The target was holo-[acyl-carrier-protein] synthase from Clostridiales bacterium UBA8960, possibly one domain of it. Enzymes of this family attach the phosphopantetheine arm to acyl carrier protein.

Target sequence: MFEEKGNNLQTIAGNFAAKEAISKSLGLGIRGYNFKDIEILRNSLGKPIVNTYNNLEQICIQYSVLEIKVSISHSDNYAVANAITITT

The binder was an antibody Fv, with a heavy chain (HC) and a light chain (LC).

Starting binder: VH: QVQLQESGPGLVKPSETLSLTCTVSGGSISSGYSLLGWIRQPPGKGLEWIGSIFALEDIVYNPSLKSRVTISVDTSKNQFSLKMNSMTAADTAVYYCARYNFSLRGGSFDFDEVTIAYWGQGTLVTVSS VL: QSALTQPPSVSGAPGQRVAISCTGSSANSGGRKILHWYQQLPRTAPKLLIYGKNKRPSGVPDRFSGSQSGTSASLVITGLQPEDEADYFCQSLDRDNFETVFGTGTKVTVL

A model of the two together, with the target as the first chain:
């Protein structure tokens, strides 16, 4: 399992950076969810897609979150992510 | 402060399986970002990385050992474990568990900060008939 | 996977400068490898000494420094002290696959 998706440090680092960026984009003071409630997937074109689960899914409904968009980039020394939370 | 302690048998017979457990104290292994590993050192020799586990799910093994090694985690006990099959005399070593340091800030992961920062005291495992 | 080669031993008198080389394909700092240094005092676990290019953790004296160039890396100890008598290991980390290789180790003796 890990060897298919999690062997690559670049991918692991990118997903860690993405989850932190998403947490920040949800705003200050939002709590009551776990890091595992955020899933970073790739569609057939390689675009990162954000899924939410469990308590975080309920929080997103409560705060009228329509979509969370994330971008992930890599340089020699860093994996960097930015996220935008879109609400109504 | 984070502390790590290895436990398990000090003596293993040839062809048998080694089973070691590392107990982590001073910090939860299930919260946030955890990066844990196993390293060994034959007496009087150098260090050999065995494998590491990221965030309790993503495991990377030393390719030369991969066919014989399994790393697992028990979050309820704040422990992680090493199993190594088919032990031989060449596997006699001090086995260390370890926790890495790394930096994740503002959506930025810095690869230069991925370091083996916390080491257990080590446990000698002798493979002998 | 090629090992990182270090001299088996180096020695120096107190106050002197010693250097420890670390060479091999895994030491290539221009590629996708990161290189760190560890100190192992007798009968103890290793301790992180130098990480990244030349960063020191809190508590490591500034007489320890590192450098990397091409296919090699070096740890330098200036003002050698008796307590520096230990084994020293370089360690590479592959940014792509997390592959970790330790150097062969160098025993530093203070005369």
């Amino acid at each position: 399992m890990f060897e298919e998706k999690g062997n690559n440090l670049q991918t692991i680092a990118g997903n860690f950076a993405a989850k932190e960026a998403i947490s920040k984009s949800l705003g200050l003071g939002i709590r009551g969810y776990n890091f595992k409630d955020i899933e970073i997937l790739r569609n057939s074109l390689g675009k990162p897609i954000v899924n939410t689960y469990n308590n975080l899914e309920q929080i997103c409904i409560q705060y009228s979150v329509l979509e969370i968009k994330v971008s992930i980039s890599h340089s020699d020394n860093y994996a960097v992510a930015n996220a935008i939370t879109i609400t109504t | 402060q984070v502390q790590l302690q290895e436990s398990g048998p000090g003596l293993v017979k040839p062809s048998e399986t080694l089973s070691l457990t590392c107990t982590v104290s001073g910090g939860s292994i299930s919260s946030g970002y955890s990066l844990l590993g196993w390293i060994r050192q034959p007496p009087g020799k150098g260090l050999e990385w065995i494998g590491s586990i990221f965030a309790l799910e993503d495991i990377v093994y030393n390719p030369s050992l991969k066919s014989r090694v399994t790393i697992s985690v028990d979050t309820s006990k704040n422990q992680f474990s090493l199993k190594m099959n088919s032990m031989t005399a060449a596997d006699t070593a001090v086995y260390y568990c370890a926790r890495y340091n790394f930096s994740l800030r503002g959506g930025s992961f810095d690869f230069d900060e991925v370091t083996i920062a916390y080491w257990g005291q080590g446990t000698l495992v002798t493979v002998s008939s | 996977q090629s090992a990182l080669t270090q001299p088996p031993s180096v020695s120096g008198a107190p106050g002197q400068r010693v250097a420890i080389s670390c060479t091999g394909s895994s030491a290539n700092s221009g590629g996708r490898k990161i290189l760190h240094w560890y100190q192992q005092l007798p009968r103890t676990a290793p301790k992180l000494l130098i990480y990244g290019k030349n960063k020191r953790p809190s508590g490591v004296p500034d007489r320890f420094s590192g450098s990397q160039s091409g296919t090699s890396a070096s740890l330098v100890i200036t003002g050698l002290q008796p307590e520096d008598e230990a084994d020293y290991f370089c360690q590479s980390l592959d940014r792509d696959n997390f592959e970790t290789v330790f150097g062969t180790g160098t025993k530093v003796t203070v005369l």

Residues were numbered sequentially along each chain. The structures and outcomes here were all computed, from a model's own score of the interface; nothing was measured.

The site combined a helical face of the target (L9 to A21, with F35 and K36 close by) and an edge strand, Y78 to A81. Loop residues N7, N8 and S75 to N77 lay around them. It was a mixed surface: greasy at L9, I12, A13 and F16, charged at K19, E20 and K36, and polar at N77. Each mutant was compared with the reference, the best design so far. It is worth guessing each result before hearing it.

### Mutant 1: HC L104→Y, LC K33→R

L104, in CDR-H3, sat against target F16, A17 and E20. K33, in CDR-L1, had no steady contact with the target.

Predicted affinity was far lower, and the reference stayed as it was. The model gave no reliable placement of this mutant, so its new contacts could not be read. One possible reason is that tyrosine, larger and more polar than leucine, suited that spot less well.

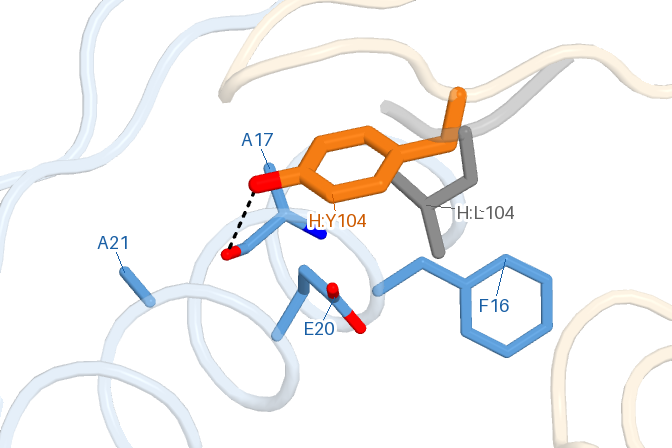
HC L104→Y beside target F16, A17, E20 and A21, with the old side chain in gray, the new one in orange and the target in blue. Only one of the repeated predictions is pictured each time, with dashes for its possible hydrogen bonds; the text goes by what most predictions agree on, which may be fewer bonds.

### Mutant 2: HC R105→T, HC S108→R, LC F98→Y

In CDR-H3, R105 only grazed E20, while S108 lightly touched A17, Y78, A79 and V80. In CDR-L3, F98 lay against L9.

Predicted affinity decreased, and the reference was kept. R108 now pressed on Y78 and V80, T105 still only grazed E20, and Y98 still met L9. Elsewhere, HC F54 lost its contact with L9, and LC D96 lost its backbone H-bond to the same residue. Arginine's charge was perhaps a poor match for V80, though the three mutations were not separated.

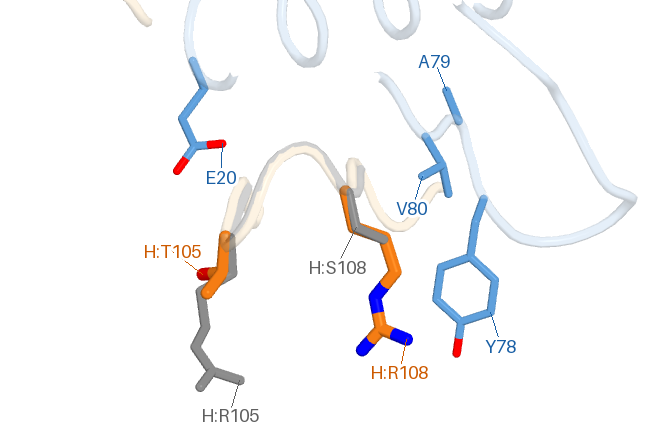
HC S108→R and R105→T near target E20, Y78, A79 and V80.

### Mutant 3: HC D110→S, HC T115→Y, LC R32→G

D110, in CDR-H3, rested on Y78. T115, further along the loop, had no steady contact, and R32 in CDR-L1 just brushed Q10 and D76.

Predicted affinity fell a long way, so the reference did not change. Again there was no dependable placement, and the old contacts did not show which mutation did the harm.

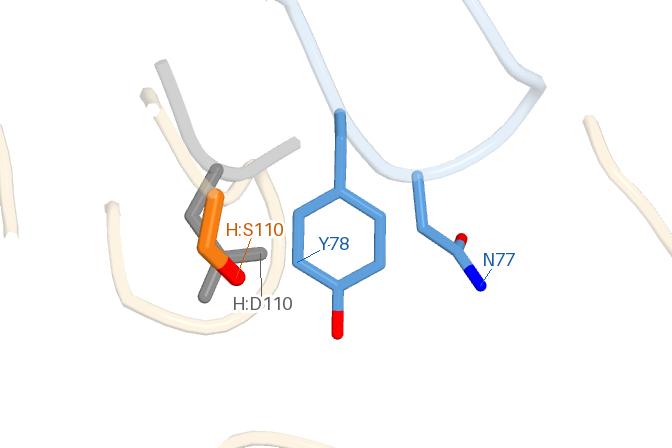
HC D110→S near target N77 and Y78.

### Mutant 4: HC R105→Y, HC G106→D, HC F109→L

All three were in CDR-H3. R105 grazed E20, and G106 made a backbone H-bond to E20. F109 sat on A13 and F16 and shared a backbone-to-backbone H-bond with A79.

Predicted affinity was lower, and the reference stood. D106 lost the bond to E20 and only brushed K24. L109 kept A13 and the A79 bond but lost F16, and Y105 touched nothing steadily. The whole binder also shifted, trading some contacts for others. An acid placed near the acidic E20 may have been part of the trouble.

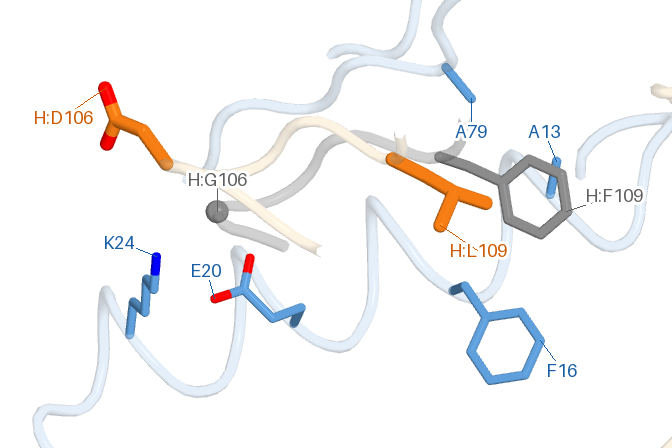
HC F109→L and G106→D around target A13, F16, E20, K24 and A79.

### Mutant 5: HC G107→I, HC D110→W

G107 made backbone H-bonds to E20 and A81. D110, three residues on, lay against Y78.

Predicted affinity dropped sharply, and the reference was retained. The mutant had no trustworthy placement. Both mutations added a lot of bulk, which this closely packed stretch possibly could not take.

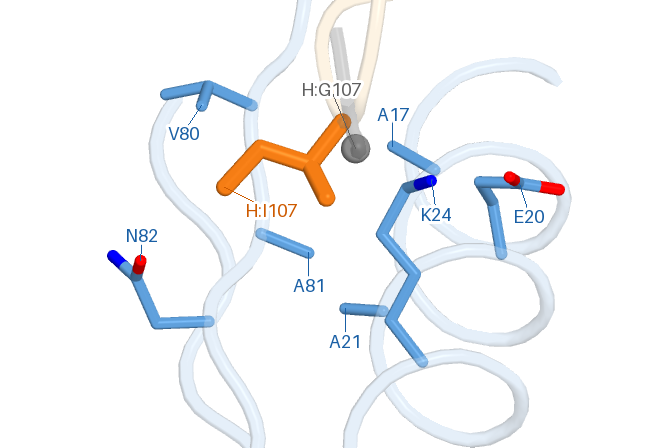
HC G107→I with target A17, E20, A21, K24, V80, A81 and N82.

### Mutant 6: HC G107→P, HC F109→L

G107 was tried again, with its backbone bonds to E20 and A81. F109 was too, with its contacts to A13 and F16 and its backbone bond to A79.

By prediction, affinity was much lower, and the reference remained. The model could not place this mutant dependably either. Here too, a side chain where glycine had none may have been hard to fit, but F109→L came along with it.

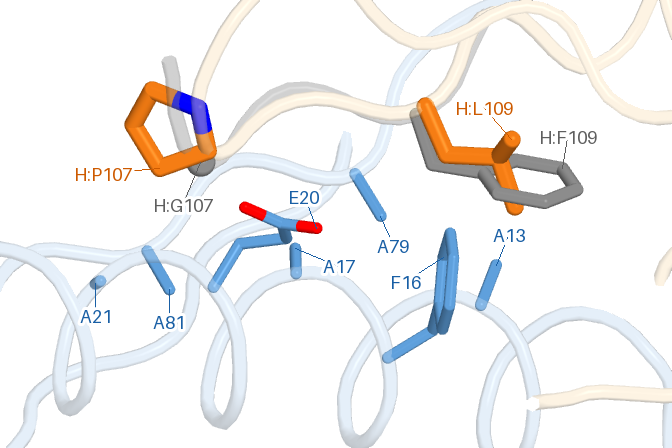
HC G107→P and F109→L near target A13, F16, A17, E20, A21, A79 and A81.

### Mutant 7: HC E57→R, HC D112→L

E57, in CDR-H2, skimmed F2. D112, late in CDR-H3, skimmed N77.

Predicted affinity fell, and the reference carried on unchanged. With no reliable placement, the new contacts were unknown. Greasy leucine was probably a worse neighbor for polar N77 than aspartate, though E57→R could equally have been to blame.

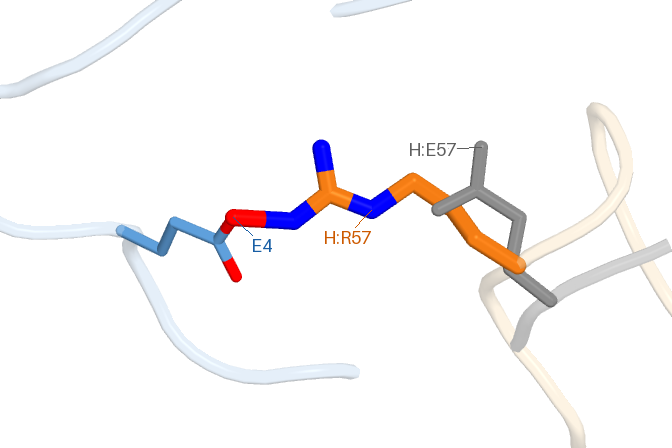
HC E57→R near target E4.

### Mutant 8: HC F54→M, HC F102→L

F54, in CDR-H2, sat on L9 and I12. F102, in CDR-H3, sat on F16.

Predicted affinity was far lower, and neither mutation was adopted. No dependable placement came back. Both mutations gave up an aromatic ring facing greasy target residues, which may be why, but the pair was never split.

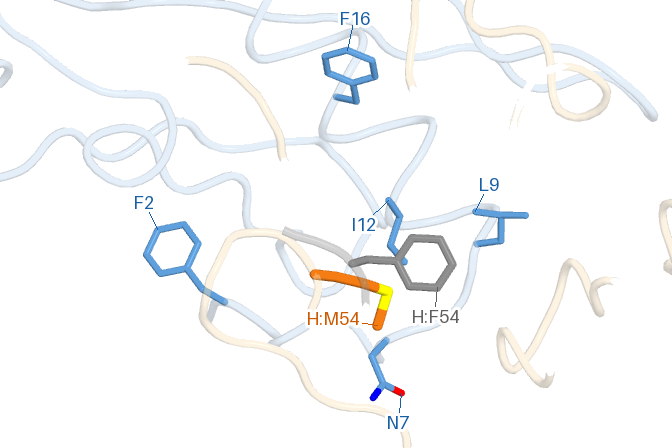
HC F54→M beside target F2, N7, L9, I12 and F16.

### Mutant 9: HC S108→I, HC D110→S, LC K33→R

S108 lightly touched A17, Y78, A79 and V80, and D110 rested on Y78. LC K33 still had no steady contact.

Predicted affinity rose, and this mutant became the new reference, carrying all three mutations. I108 now sat firmly on Y78 and V80, and S110 kept Y78. R33 touched nothing steadily. Nearby, HC D112 gained H-bonds to N77 through both its backbone and its side chain, while LC R95 lost its own bond to N77. A likely contributor was isoleucine's greasy side chain, well matched to V80.

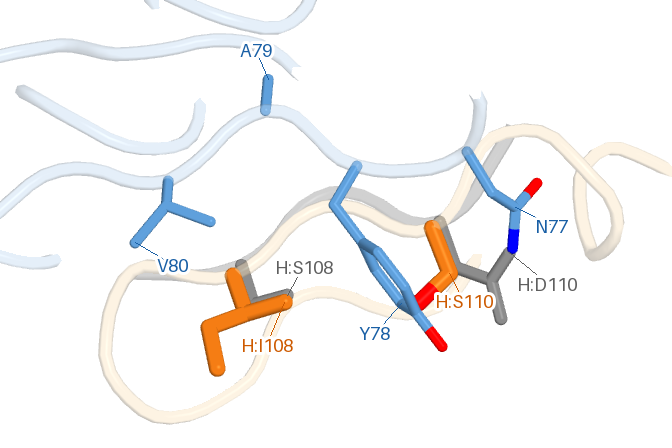
HC S108→I and D110→S near target N77, Y78, A79 and V80.

### Mutant 10: HC L104→W, LC R95→T

L104 still sat on F16, A17 and E20. R95, in CDR-L3, made a backbone H-bond to Q10, while its side chain bonded to the backbone of D76 and lay against that residue.

Predicted affinity decreased greatly, and the reference was unchanged. W104 kept F16 and met F35 but left A17 and E20. T95 kept only the Q10 bond. HC Y33, A55 and F102 each lost a contact as well. Threonine, short and uncharged, was presumably a weak stand-in for arginine beside acidic D76.

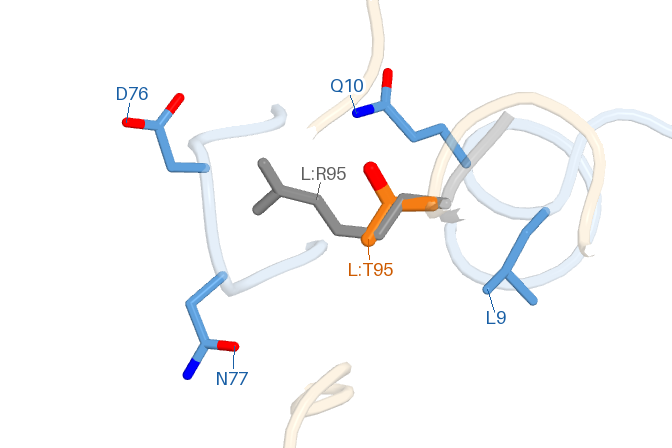
LC R95→T near target L9, Q10, D76 and N77.

### Mutant 11: HC Y33→I, LC R32→N

Y33, in CDR-H1, touched F16, E20 and F35. R32 had no steady contact.

Predicted affinity was essentially unchanged, and the existing reference was kept. I33 held on to F16 and F35 but let go of E20, and N32 just brushed Q10. HC A55 lost F35 and F102 lost F16. Isoleucine's greasy surface was perhaps enough for the two phenylalanines.

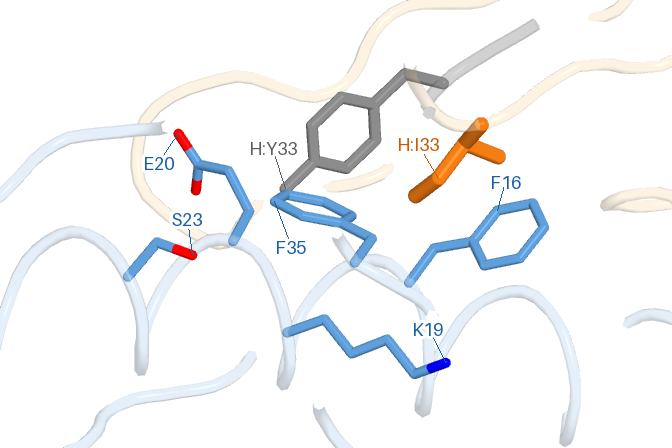
HC Y33→I with target F16, K19, E20, S23 and F35.

### Mutant 12: HC L56→E, HC V60→I

Both were in CDR-H2. L56 had no steady contact, and V60 only skimmed N7.

Predicted affinity increased, and both mutations were carried into a new reference. I60 now sat against N7, N8 and I12, while E56 lightly touched K36. Y33 gained I30, though LC L93 lost L9 and LC R95 lost a backbone bond to Q10. The slightly larger isoleucine probably filled its spot better, but L56→E may have helped too.

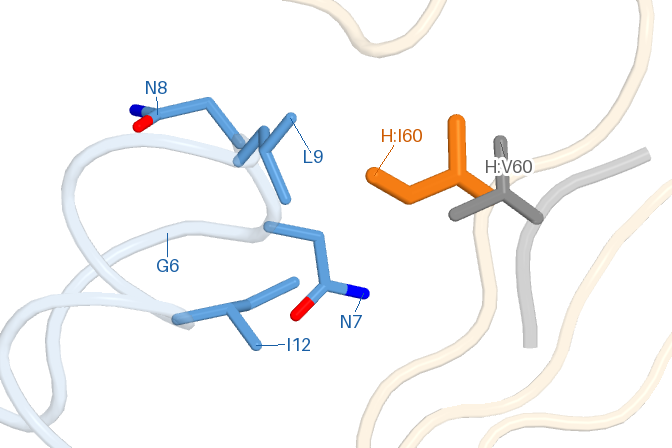
HC V60→I near target G6, N7, N8, L9 and I12.

### Mutant 13: HC F102→G, HC L104→Y

F102 sat on F16, and L104 on F16, A17 and E20.

Predicted affinity was much lower, and the reference held its place. G102 had no steady contact. Y104 touched the same three residues as leucine had, so its contacts revealed no fault. Y33 lost E20, I30 and F35. Removing the whole side chain at 102 was a plausible cause.

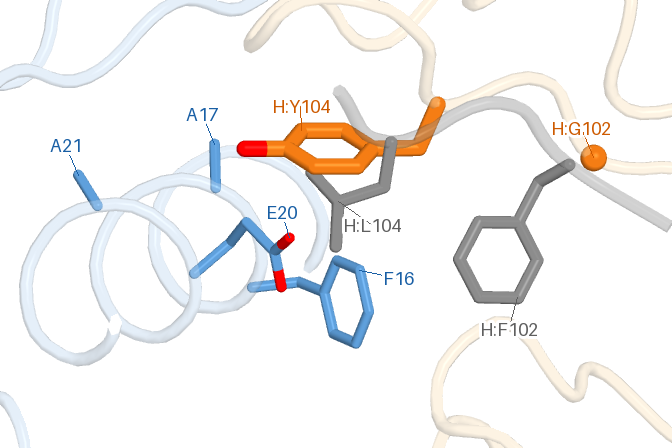
HC L104→Y and F102→G beside target F16, A17, E20 and A21.

### Mutant 14: HC G106→E, HC G107→H, LC R95→L

G106 and G107 both made backbone H-bonds to E20, and G107 made another to A81. R95 bonded to Q10 through its backbone and to the backbone of D76 through its side chain.

Predicted affinity fell, and the reference was kept. E106 lost its bond and only grazed E20. H107 kept both backbone bonds and added side-chain contacts to E20, A21 and K24. L95 kept Q10 but lost D76. Like charges at E106 and E20 may have counted against the mutant, whatever histidine gained.

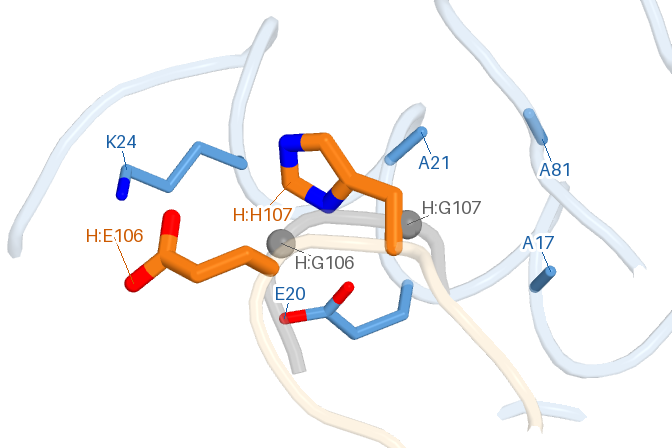
HC G107→H and G106→E with target A17, E20, A21, K24 and A81.

### Mutant 15: HC F109→L, HC F111→L

F109 sat on A13 and F16, with its backbone bond to A79. F111 reached L9, Q10, A13, N77, Y78 and A79 and shared a backbone bond with N77.

Predicted affinity was far lower, and the reference was not replaced. L109 kept every contact, but L111 kept only N77 and Y78. D112 also lost both its bonds to N77, despite a new salt bridge between LC R95 and D76. Leucine's smaller side chain at 111 probably covered too little of the greasy patch.

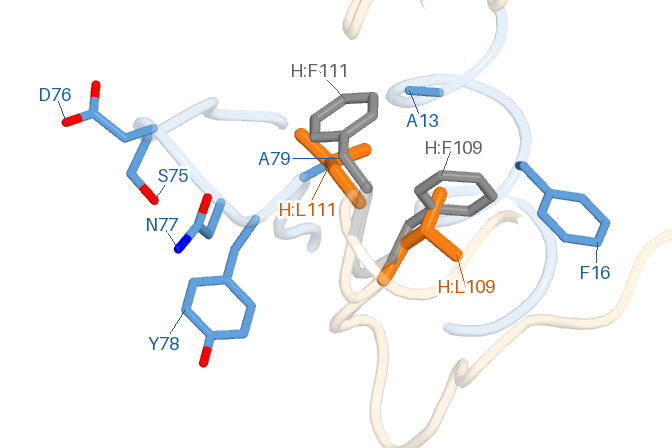
HC F111→L and F109→L near target A13, F16, S75, D76, N77, Y78 and A79.

### The final design

The last reference, mutant 12, was the best overall. It carried HC L56→E, V60→I, S108→I and D110→S, and LC K33→R. Its predicted affinity was far higher than the starting binder's, with moderate confidence in the modelled interface.

Final binder: VH: QVQLQESGPGLVKPSETLSLTCTVSGGSISSGYSLLGWIRQPPGKGLEWIGSIFAEEDIIYNPSLKSRVTISVDTSKNQFSLKMNSMTAADTAVYYCARYNFSLRGGIFSFDEVTIAYWGQGTLVTVSS VL: QSALTQPPSVSGAPGQRVAISCTGSSANSGGRRILHWYQQLPRTAPKLLIYGKNKRPSGVPDRFSGSQSGTSASLVITGLQPEDEADYFCQSLDRDNFETVFGTGTKVTVL

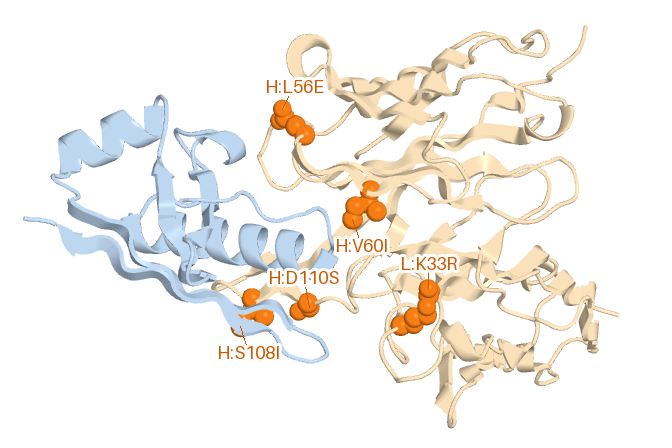
The whole final complex, with the target in pale blue, the binder in pale orange and the changed side chains as orange spheres.

### What this target wants from a binder

The predictions favored a greasy CDR-H3 against the helix and edge strand. Aromatics at HC F102, F109 and F111 suited the surface around A13 and F16. Every mutant that trimmed them did worse, though always with other mutations present. L104 looked best left as leucine, since tyrosine twice and tryptophan once came with large losses, again never alone.

G106 and G107 were best kept as glycine. Acids at 106 and three different side chains at 107 all appeared in losing mutants. At 108 the predictions favored greasy isoleucine over charged arginine. Serine at 110 was acceptable in the best design, so it was probably not the main fault in mutant 3; tryptophan there remained doubtful.

In CDR-H2, F54 looked worth keeping for L9 and I12, and isoleucine at 60 for N7, N8 and I12. Acids at 56 and 57 suited the basic side, where the final model paired E57 with K19. Y33 had more freedom.

Polar ends mattered too: D112 for N77, and LC R95 for D76. The advice, then, is to keep the greasy center, the glycines and these polar contacts, and to avoid acids facing E20. Where mutations came together, their separate effects remain unproven.